Engineer: The target is the PTS EIIB type-3 domain of the lactose-specific PTS system EIICB component from Lacticaseibacillus casei.

Target sequence: EVDVLVLCAGGGTSGILANALNKLSKERGLKLSAAARAYGQDMDLIKDMNMVILAPQMESMKGNLKKITDKYGVKLVTTTGRQYIELTNNGDMALDFVESNL

Starting binder: SKLAKKTKKYVKKYSKHPDTKDYYKKVKKAVKNSIPEAALALLDFLMAVLMLGFKNGNKKDFEIVIDIHEDLIEFFATNSKSEIMKFLKKVVN

Computed backbone of the complex, before any changes:
């Protein structure tokens, strides 16, 4: 199973993206699961992930996160504002984004 | 400043919008707690406006708000807590 964690400032917008991924994964019978957290919330979860997607407003935290994700062999992927919005509006694009960055 | 004036306009426009008002309530709560928390909450609110607030296809406002969001990421990363506080007082009522 591919486990994805989406991080944003408040946990709300990351939930929109995680829900889009989970919906498409269920519809297509894929082995992919997405979770959403606010940055700083439940960060022990990272060690169990294959990938962390970082919302654009959290870019300043990239350096600190990279230390953690490198330690556990987890992929860290950042997004631009336009990219992040497009991913939430297009489940196929979001799935392709995850697959291409593994 | 020009950034504060534009930001205030769109905060006012979307602070009571049914799809984004709950994100704004978090901004107002965060302003009472800490300046870094409030800055991040404002960015989250504007992202929610971008994702949820333009269902009617207002492309001009979308382009303005996405530019504001990008500018604020840079502003919050490069300015002092005091300068950020002054900005937040101007844009959050």
């Amino acid at each position: 199973e591919v486990d994805v964690l989406v991080l944003c400032a408040g946990g709300g917008t990351s939930g929109i993206l995680a829900n889009a991924l989970n919906k498409l994964s269920k519809e297509r019978g894929l082995k992919l699961s997405a979770a959403a957290r606010a940055y700083g919330q439940d960060m022990d979860l990272i060690k169990d992930m294959n990938m962390v997607i970082l919302a654009p407003q959290m870019e300043s935290m990239k350096g600190n996160l990279k230390k953690i994700t490198d330690k556990y062999g987890v992929k860290l992927v950042t997004t631009t504002g336009r990219q992040y919005i497009e991913l939430t509006n297009n489940g196929d694009m979001a799935l392709d984004f995850v697959e291409s960055n593994l | 400043s020009k950034l504060a004036k534009k930001t205030k306009k769109y905060v006012k426009k979307y602070s009571k919008h049914p799809d984004t008002k709950d994100y704004y309530k978090k901004v107002k709560k965060a302003v009472k707690n800490s300046i870094p928390e409030a800055a991040l909450a404002l960015l989250d609110f504007l992202m929610a406006v971008l994702m949820l607030g333009f269902k009617n296809g207002n492309k001009k406002d979308f382009e303005i708000v996405i530019d504001i969001h990008e500018d604020l990421i840079e502003f919050f990363a490069t300015n002092s807590k005091s300068e950020i506080m002054k900005f937040l007082k101007k844009v959050v009522n």

Analyst: Every structure and binding effect discussed here is inferred by computation rather than measured.

Engineer: The first variant puts valine in place of the binder's Ala41, which has no stable target contact, and tyrosine in place of Phe62, which rests against target Ile85. How does it fare?

Analyst: It ranks about level, so the starting design remains the current lead. Val41 only grazes target Ala9, and Tyr62 still meets Ile85. The retained aromatic ring probably does the same job as before.

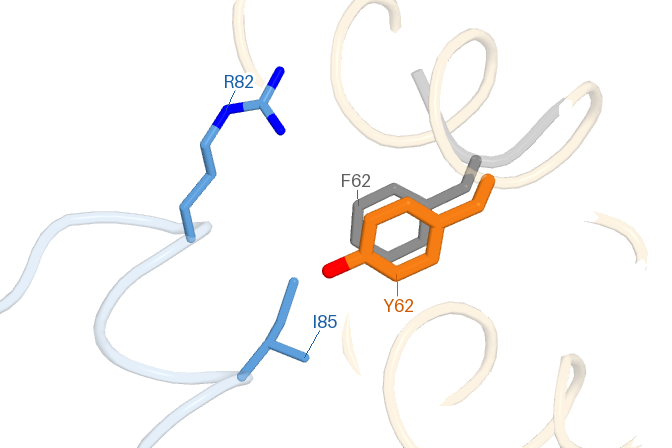
Tyrosine in place of Phe62, with the old side chain gray, the new one orange, and target Arg82 and Ile85 blue. These views use one predicted model apiece and draw its polar contacts as dashes; the description keeps to bonds found in a majority of the models.

Engineer: What about valine in place of Thr20 and glutamine in place of Tyr23? Thr20 has no lasting contact, while Tyr23 lies against target Gly12.

Analyst: Predicted binding is essentially unchanged, and neither is kept. Val20 finds no partner, while Gln23 hydrogen-bonds to the backbone of target Gly11, perhaps an even trade for the ring's packing.

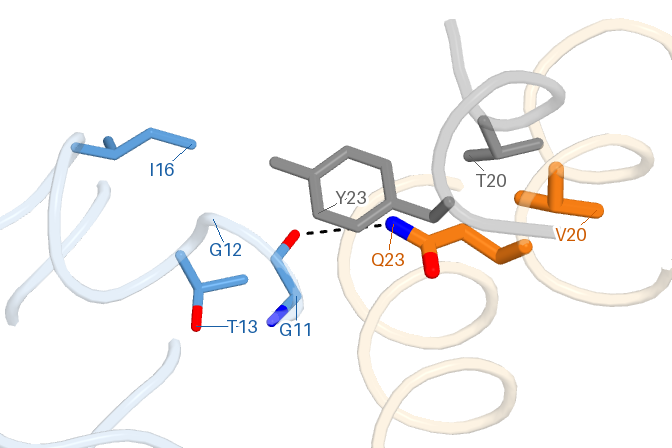
Glutamine in place of Tyr23 and valine in place of Thr20, with target Gly11, Gly12, Thr13 and Ile16.

Engineer: Next come proline in place of Leu40 in helix 3 and phenylalanine in place of His69 in helix 4. The leucine brushes target Ala9, Gln57 and Met58, and the histidine brushes Pro56 and Gln57.

Analyst: That is a large predicted gain, and this variant becomes the current lead. Pro40 sits against target Met58, and Phe69 against Pro56, Gln57 and Gly81. A larger, nonpolar ring plausibly covers that patch better than histidine, though this variant alone cannot divide the credit.

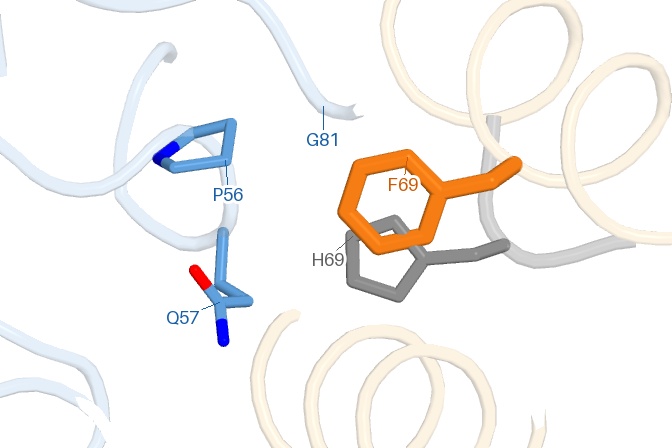
Phenylalanine in place of His69, with target Pro56, Gln57 and Gly81.

Engineer: Consider serine in place of Thr20, leucine in place of Pro40 and tyrosine in place of Phe54. Thr20 is still unengaged, Pro40 touches target Met58, and Phe54 in helix 3 covers target Ile85 and Asn89.

Analyst: The ranking hardly moves, so the current lead stands. Ser20 stays unengaged, Leu40 meets target Ala9 and Met58, and Tyr54 keeps the ring's contacts while hydrogen-bonding to target Asn90. Since restoring leucine has no evident cost, Phe69 is the likelier source of the earlier gain.

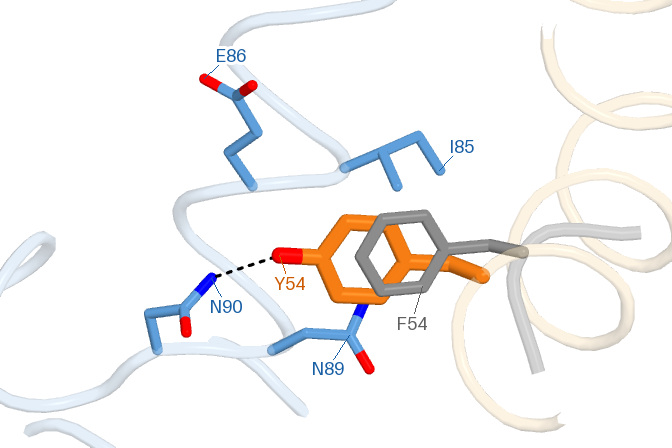
Tyrosine in place of Phe54, with target Ile85, Glu86, Asn89 and Asn90.

Engineer: And isoleucine in place of Met51, tyrosine in place of Leu52 and valine in place of Ile66? Met51 touches target Thr13, Ile85 and Thr88, Leu52 has no regular partner here, and Ile66 meets target Gly81 and Arg82.

Analyst: The variant underperforms badly in silico and is dropped. No reliable bound arrangement emerges, so contacts cannot explain why. Branched isoleucine may fit less well than flexible methionine, tyrosine may crowd the interface, or valine may fall short.

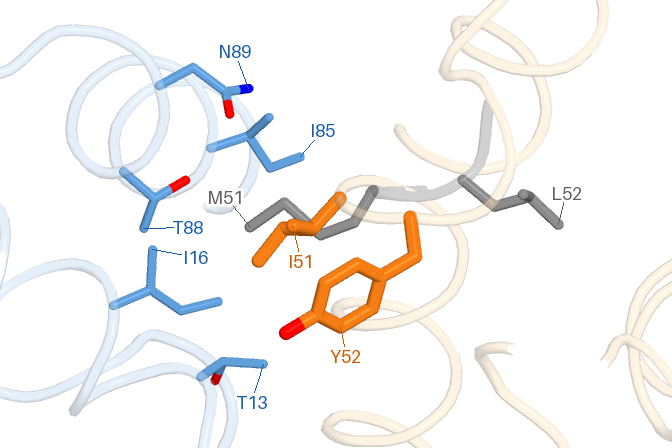
Isoleucine in place of Met51 and tyrosine in place of Leu52, with target Thr13, Ile16, Ile85, Thr88 and Asn89.

Engineer: What happens with methionine in place of Tyr23, now against target Gly11, and alanine in place of Phe54, against target Ile85 and Asn89?

Analyst: The pair is predicted to weaken binding sharply and is not kept. Met23 still touches Gly11, but Ala54 scarcely reaches either partner, and the binder's Met51 loses Ile85 too. A methyl group probably leaves bare the surface that the ring covers.

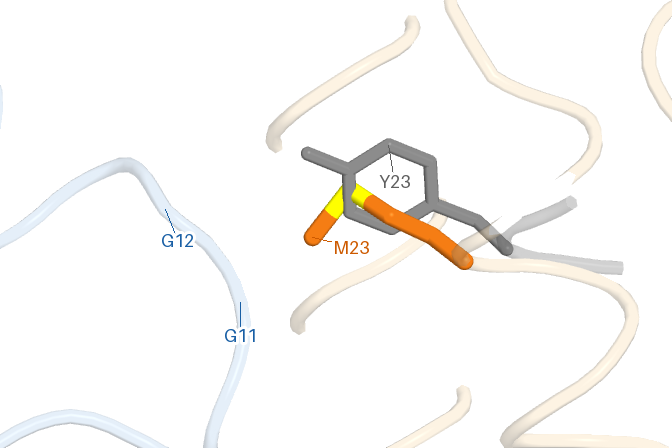
Methionine in place of Tyr23, with target Gly11 and Gly12.

Engineer: In helix 4, take aspartate in place of Ile66 and glutamine in place of Phe69. Ile66 contacts target Gly81 and Arg82, and Phe69 contacts Pro56, Gln57 and Gly81.

Analyst: This ranks far lower, leaving the current lead in place. The binder cannot be positioned with confidence. Aspartate could in principle pair with Arg82, but making two nonpolar side chains polar likely sacrifices packing and raises the cost of shedding water.

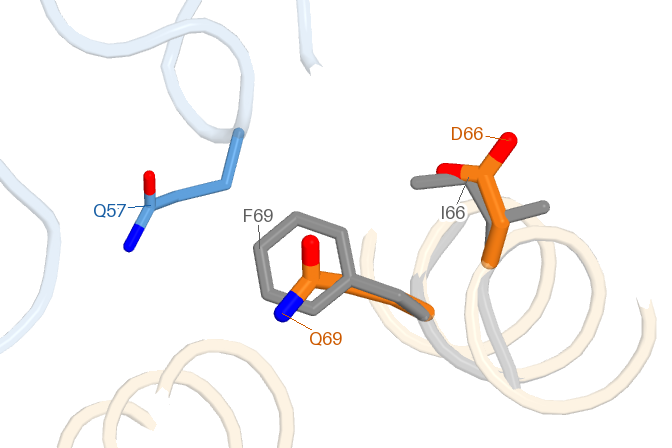
Glutamine in place of Phe69 and aspartate in place of Ile66, with target Gln57 and the old binder overlaid on the new pose.

Engineer: Suppose isoleucine in place of Met51 is paired with alanine in place of Phe54. Both old residues touch target Ile85, with Met51 also on Thr13 and Thr88, and Phe54 on Asn89.

Analyst: The result is a large predicted loss, and both are set aside. Ile51 keeps all three partners, whereas Ala54 only skims its two. That points toward the missing ring, without clearing the isoleucine.

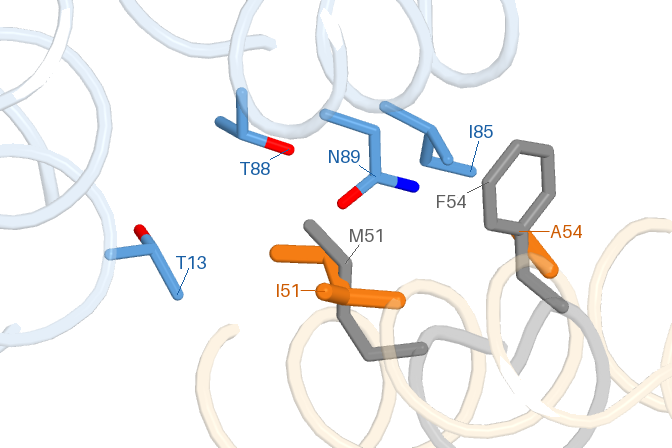
Isoleucine in place of Met51 and alanine in place of Phe54, with target Thr13, Ile85, Thr88 and Asn89.

Engineer: How about serine in place of Tyr23, which touches target Gly11, and tyrosine in place of Leu50, which touches target Ile85?

Analyst: They are expected to hurt considerably, so the current lead holds. There is no dependable model of the complex. Tyrosine may be too bulky for the leucine's space, or serine too small to cover the target's glycine loop.

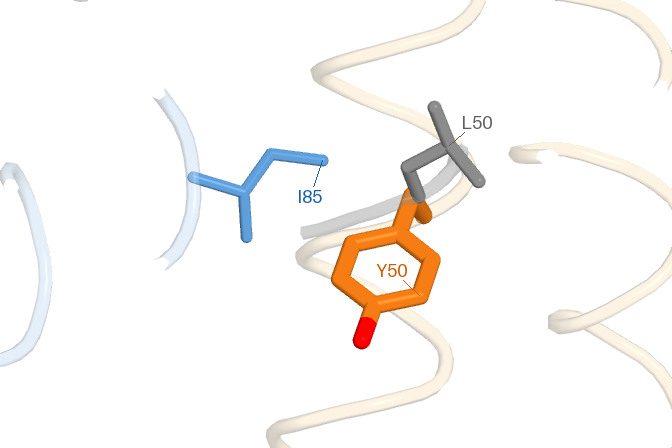
Tyrosine in place of Leu50, with target Ile85.

Engineer: Another variant has glutamine in place of Glu63 and asparagine in place of both Phe69 and Glu70. Glu63 forms a salt bridge with target Arg82, Phe69 covers target Pro56, Gln57 and Gly81, and Glu70 hydrogen-bonds to that glycine's backbone.

Analyst: It ranks much lower and is discarded, with its placement unresolved. Removing two negative charges and a ring plausibly strips helix 4 of several anchors, but their shares cannot be separated.

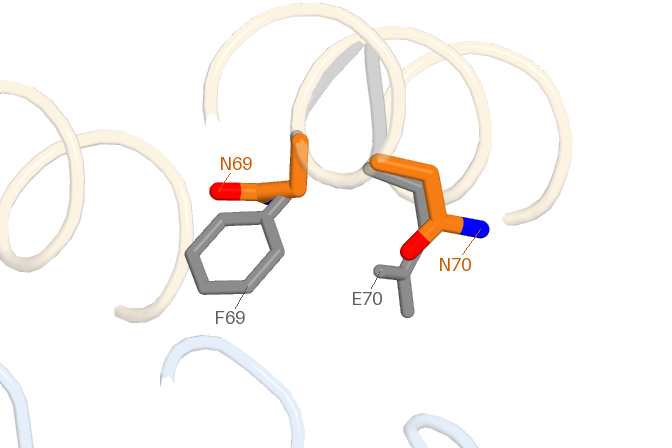
Asparagine in place of Phe69 and Glu70, with the old binder overlaid on the new pose and no target residue drawn.

Engineer: In helix 3, what of threonine in place of both Leu43 and Phe54? Leu43 leans on target Gln57, and Phe54 on target Ile85 and Asn89.

Analyst: Predicted binding weakens greatly, and neither carries forward. The modelled complex is too uncertain to read. Threonine offers less nonpolar surface and is less suited to helices, and either property could matter.

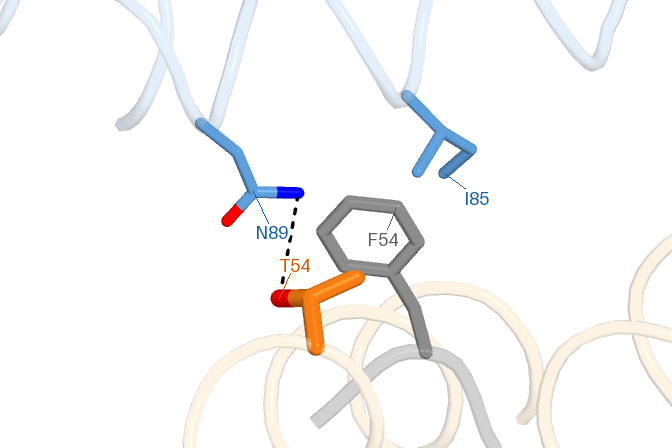
Threonine in place of Phe54, with target Ile85 and Asn89.

Engineer: Starting from those same contacts, what about lysine in place of Leu43 and glutamine in place of Phe54?

Analyst: This also underperforms heavily in silico and is dropped, again without a trustworthy placement. Both residues are comfortable in helices, so lost hydrophobic packing is the simpler inference across the two variants.

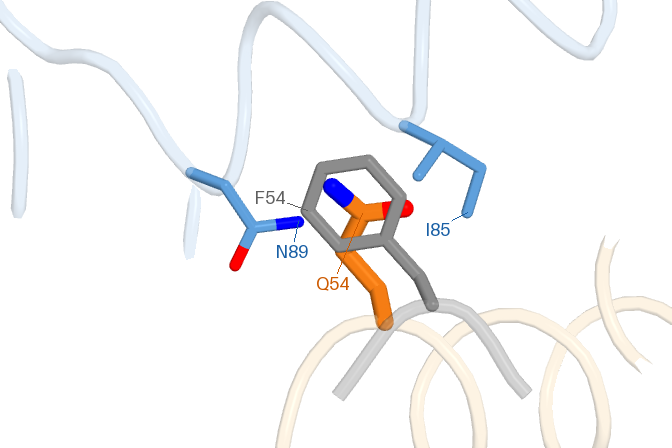
Glutamine in place of Phe54, with target Ile85 and Asn89.

Engineer: Now take valine in place of Thr20 in helix 2, with tyrosine in place of Phe45 and histidine in place of Asn56 in helix 3. None of the old residues consistently touches the target.

Analyst: The variant outperforms the current lead by a wide margin in silico and takes over. Tyr45 hydrogen-bonds to the backbone of target Gly10 and lies against Gly10 and Gly12, while Val20 and His56 remain unengaged. The binder shifts, and its Asp44 gains contacts with target Cys8 and Gly10 as its Leu43 and Met47 leave Gln57. Glycines leave their backbone accessible, so the added hydroxyl is a plausible cause, although it is not tested alone.

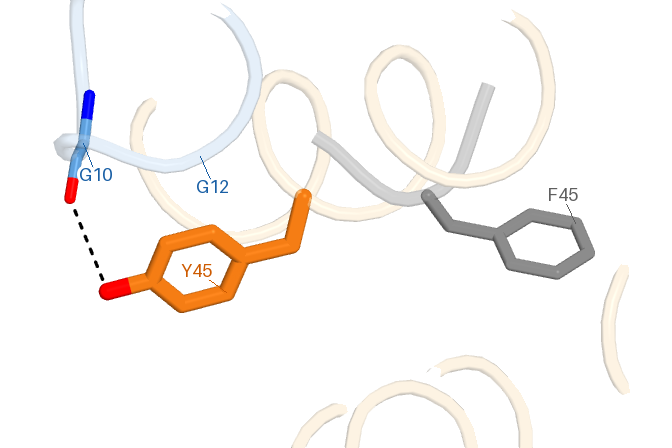
Tyrosine in place of Phe45, with target Gly10 and Gly12 and the old binder overlaid on the new pose.

Engineer: What follows from glutamine in place of Lys55 and leucine in place of Phe75? Lys55 sits near the target's Lys23, and Phe75 has no persistent contact.

Analyst: Together they are predicted to strengthen binding, and both enter the current lead. Gln55 rests on target Thr88 and hydrogen-bonds to its backbone, while Leu75 has no partner. Exchanging repulsion between positive charges for a hydrogen bond may explain it, though Leu75 could contribute indirectly.

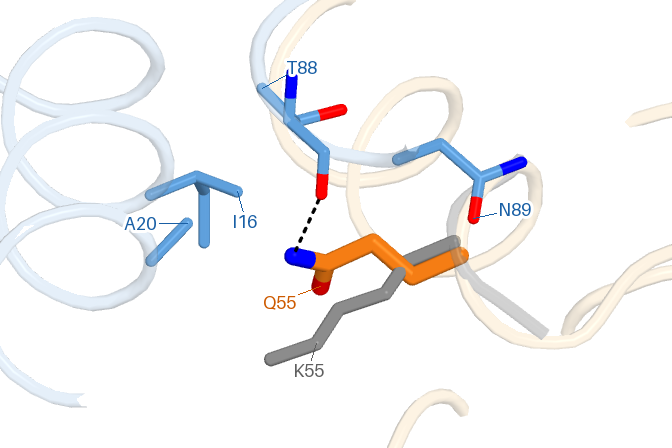
Glutamine in place of Lys55, with target Ile16, Ala20, Thr88 and Asn89.

Engineer: Consider phenylalanine in place of Tyr45, lysine in place of Gln55 and histidine in place of Phe69. Tyr45 and Gln55 bond to the target backbone at Gly10 and Thr88, and Phe69 now covers target Gly81, Tyr84 and Ile85.

Analyst: A steep predicted loss follows, so the current lead stays. No credible pose is found. These reversions remove a hydroxyl, restore a positive charge and shrink a ring, which supports the earlier readings collectively without weighing any one.

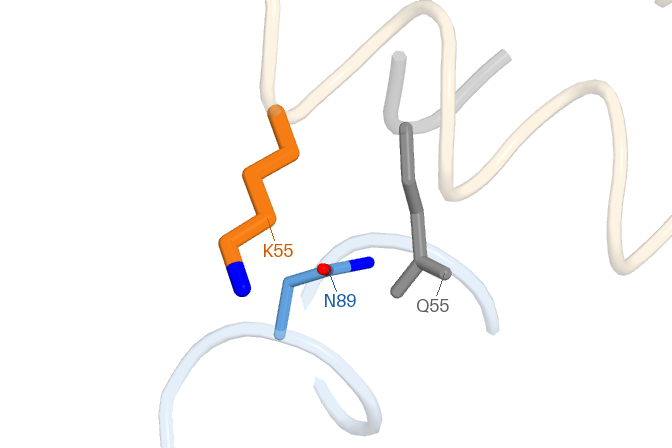
Lysine in place of Gln55, with target Asn89 and the old binder overlaid on the new pose.

Engineer: And leucine in place of Met47 with alanine in place of Phe54? Met47 just brushes target Thr13. Phe54 now contacts target Ile85, Glu86 and Asn89, and its backbone hydrogen-bonds to Asn89.

Analyst: That ranks lower and is not adopted. Leu47 grazes target Thr13 and Gln57, and Ala54 hardly reaches Ile85 and Asn89. The binder's Phe62 picks up the ring's three partners, apparently without fully compensating.

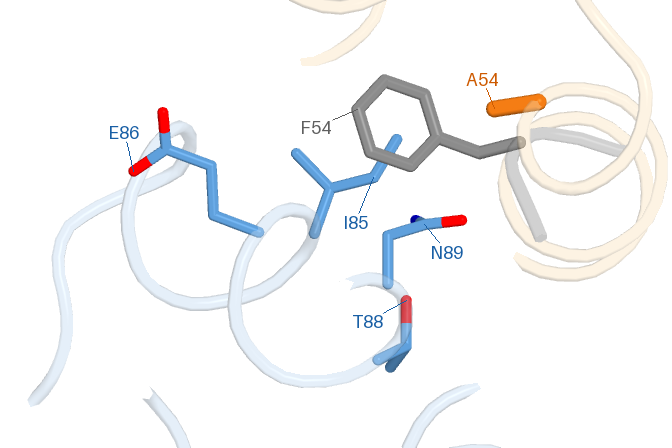
Alanine in place of Phe54, with target Ile85, Glu86, Thr88 and Asn89.

Engineer: What if alanine in place of Phe54 comes instead with glutamine in place of Phe76, whose ring in helix 4 meets target Ala9 and Gln57?

Analyst: The combination is expected to hurt and is left out. Ala54 retains only a faint contact with target Asn89, and the binder's Phe62 again fills in. Gln76 touches Gln57 and bonds to its backbone but loses Ala9. One hydrogen bond seemingly cannot repay two lost rings.

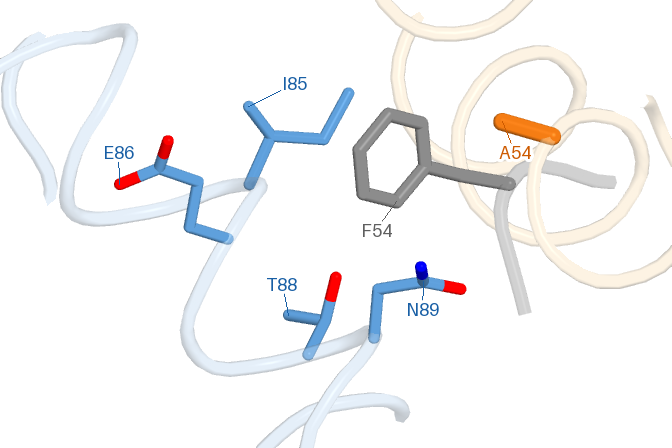
Alanine in place of Phe54, shown beside target Ile85, Glu86, Thr88 and Asn89.

Engineer: How does arginine in place of Gln55 do alongside glutamine in place of Phe76? Gln55 holds target Thr88, and Phe76 touches target Ala9 and Gln57.

Analyst: It underperforms in silico, and the current lead is retained. Arg55 preserves the packing and hydrogen bond at Thr88, Gln76 touches only Gln57, and the binder's Phe54 loses its backbone bond to target Asn89. The missing ring or the renewed positive charge could be responsible.

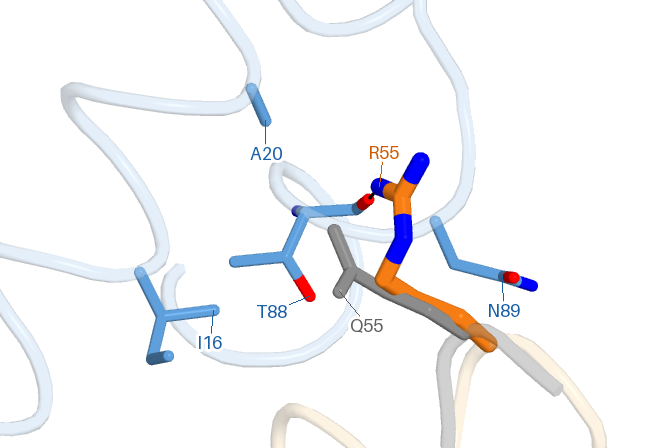
Arginine in place of Gln55, with target Ile16, Ala20, Thr88 and Asn89.

Engineer: Which design is best overall?

Analyst: The current lead, carrying Val20, Pro40, Tyr45, Gln55, His56, Phe69 and Leu75. It ranks far higher than the start, and its interface is predicted with confidence.

Final binder: SKLAKKTKKYVKKYSKHPDVKDYYKKVKKAVKNSIPEAAPALLDYLMAVLMLGFQHGNKKDFEIVIDIFEDLIELFATNSKSEIMKFLKKVVN

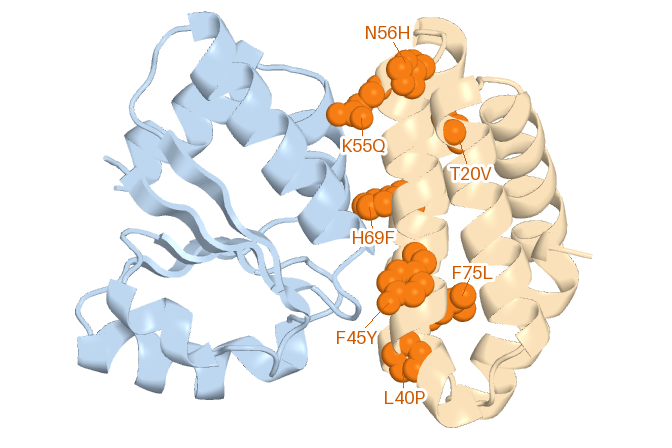
The whole final complex, with the target pale blue, the binder pale orange, and side chains that differ from the start as orange spheres.

Engineer: What does this target want from a binder?

Analyst: The predictions favor hydrogen-bonding groups at the target's glycine-rich loop. Binder Asp44, never varied, bonds to the backbone from Gly10 through Thr13, and Tyr45 adds a ring and another bond. They also favor hydrophobic cover around target Ile85, from methionine at binder position 51 and aromatic rings at 54 and 69, with tyrosine apparently tolerated at 54.

Around that core, the preferred binder has neutral Gln55 at target Thr88, acidic Glu63 and Glu70 with nonpolar Ile66 at target Arg82, and Ile73 and Phe76 against target Gln57. Its small Ala48 fits against target Gly12 and Thr13, and its Leu52 covers target Ile16.

The predictions disfavor small or polar substitutes for the rings at binder positions 54, 69 and 76, and positive charge at 55. Because the replacements come in groups, each preference is an inference, with the most repeated support for the rings at 54 and 69.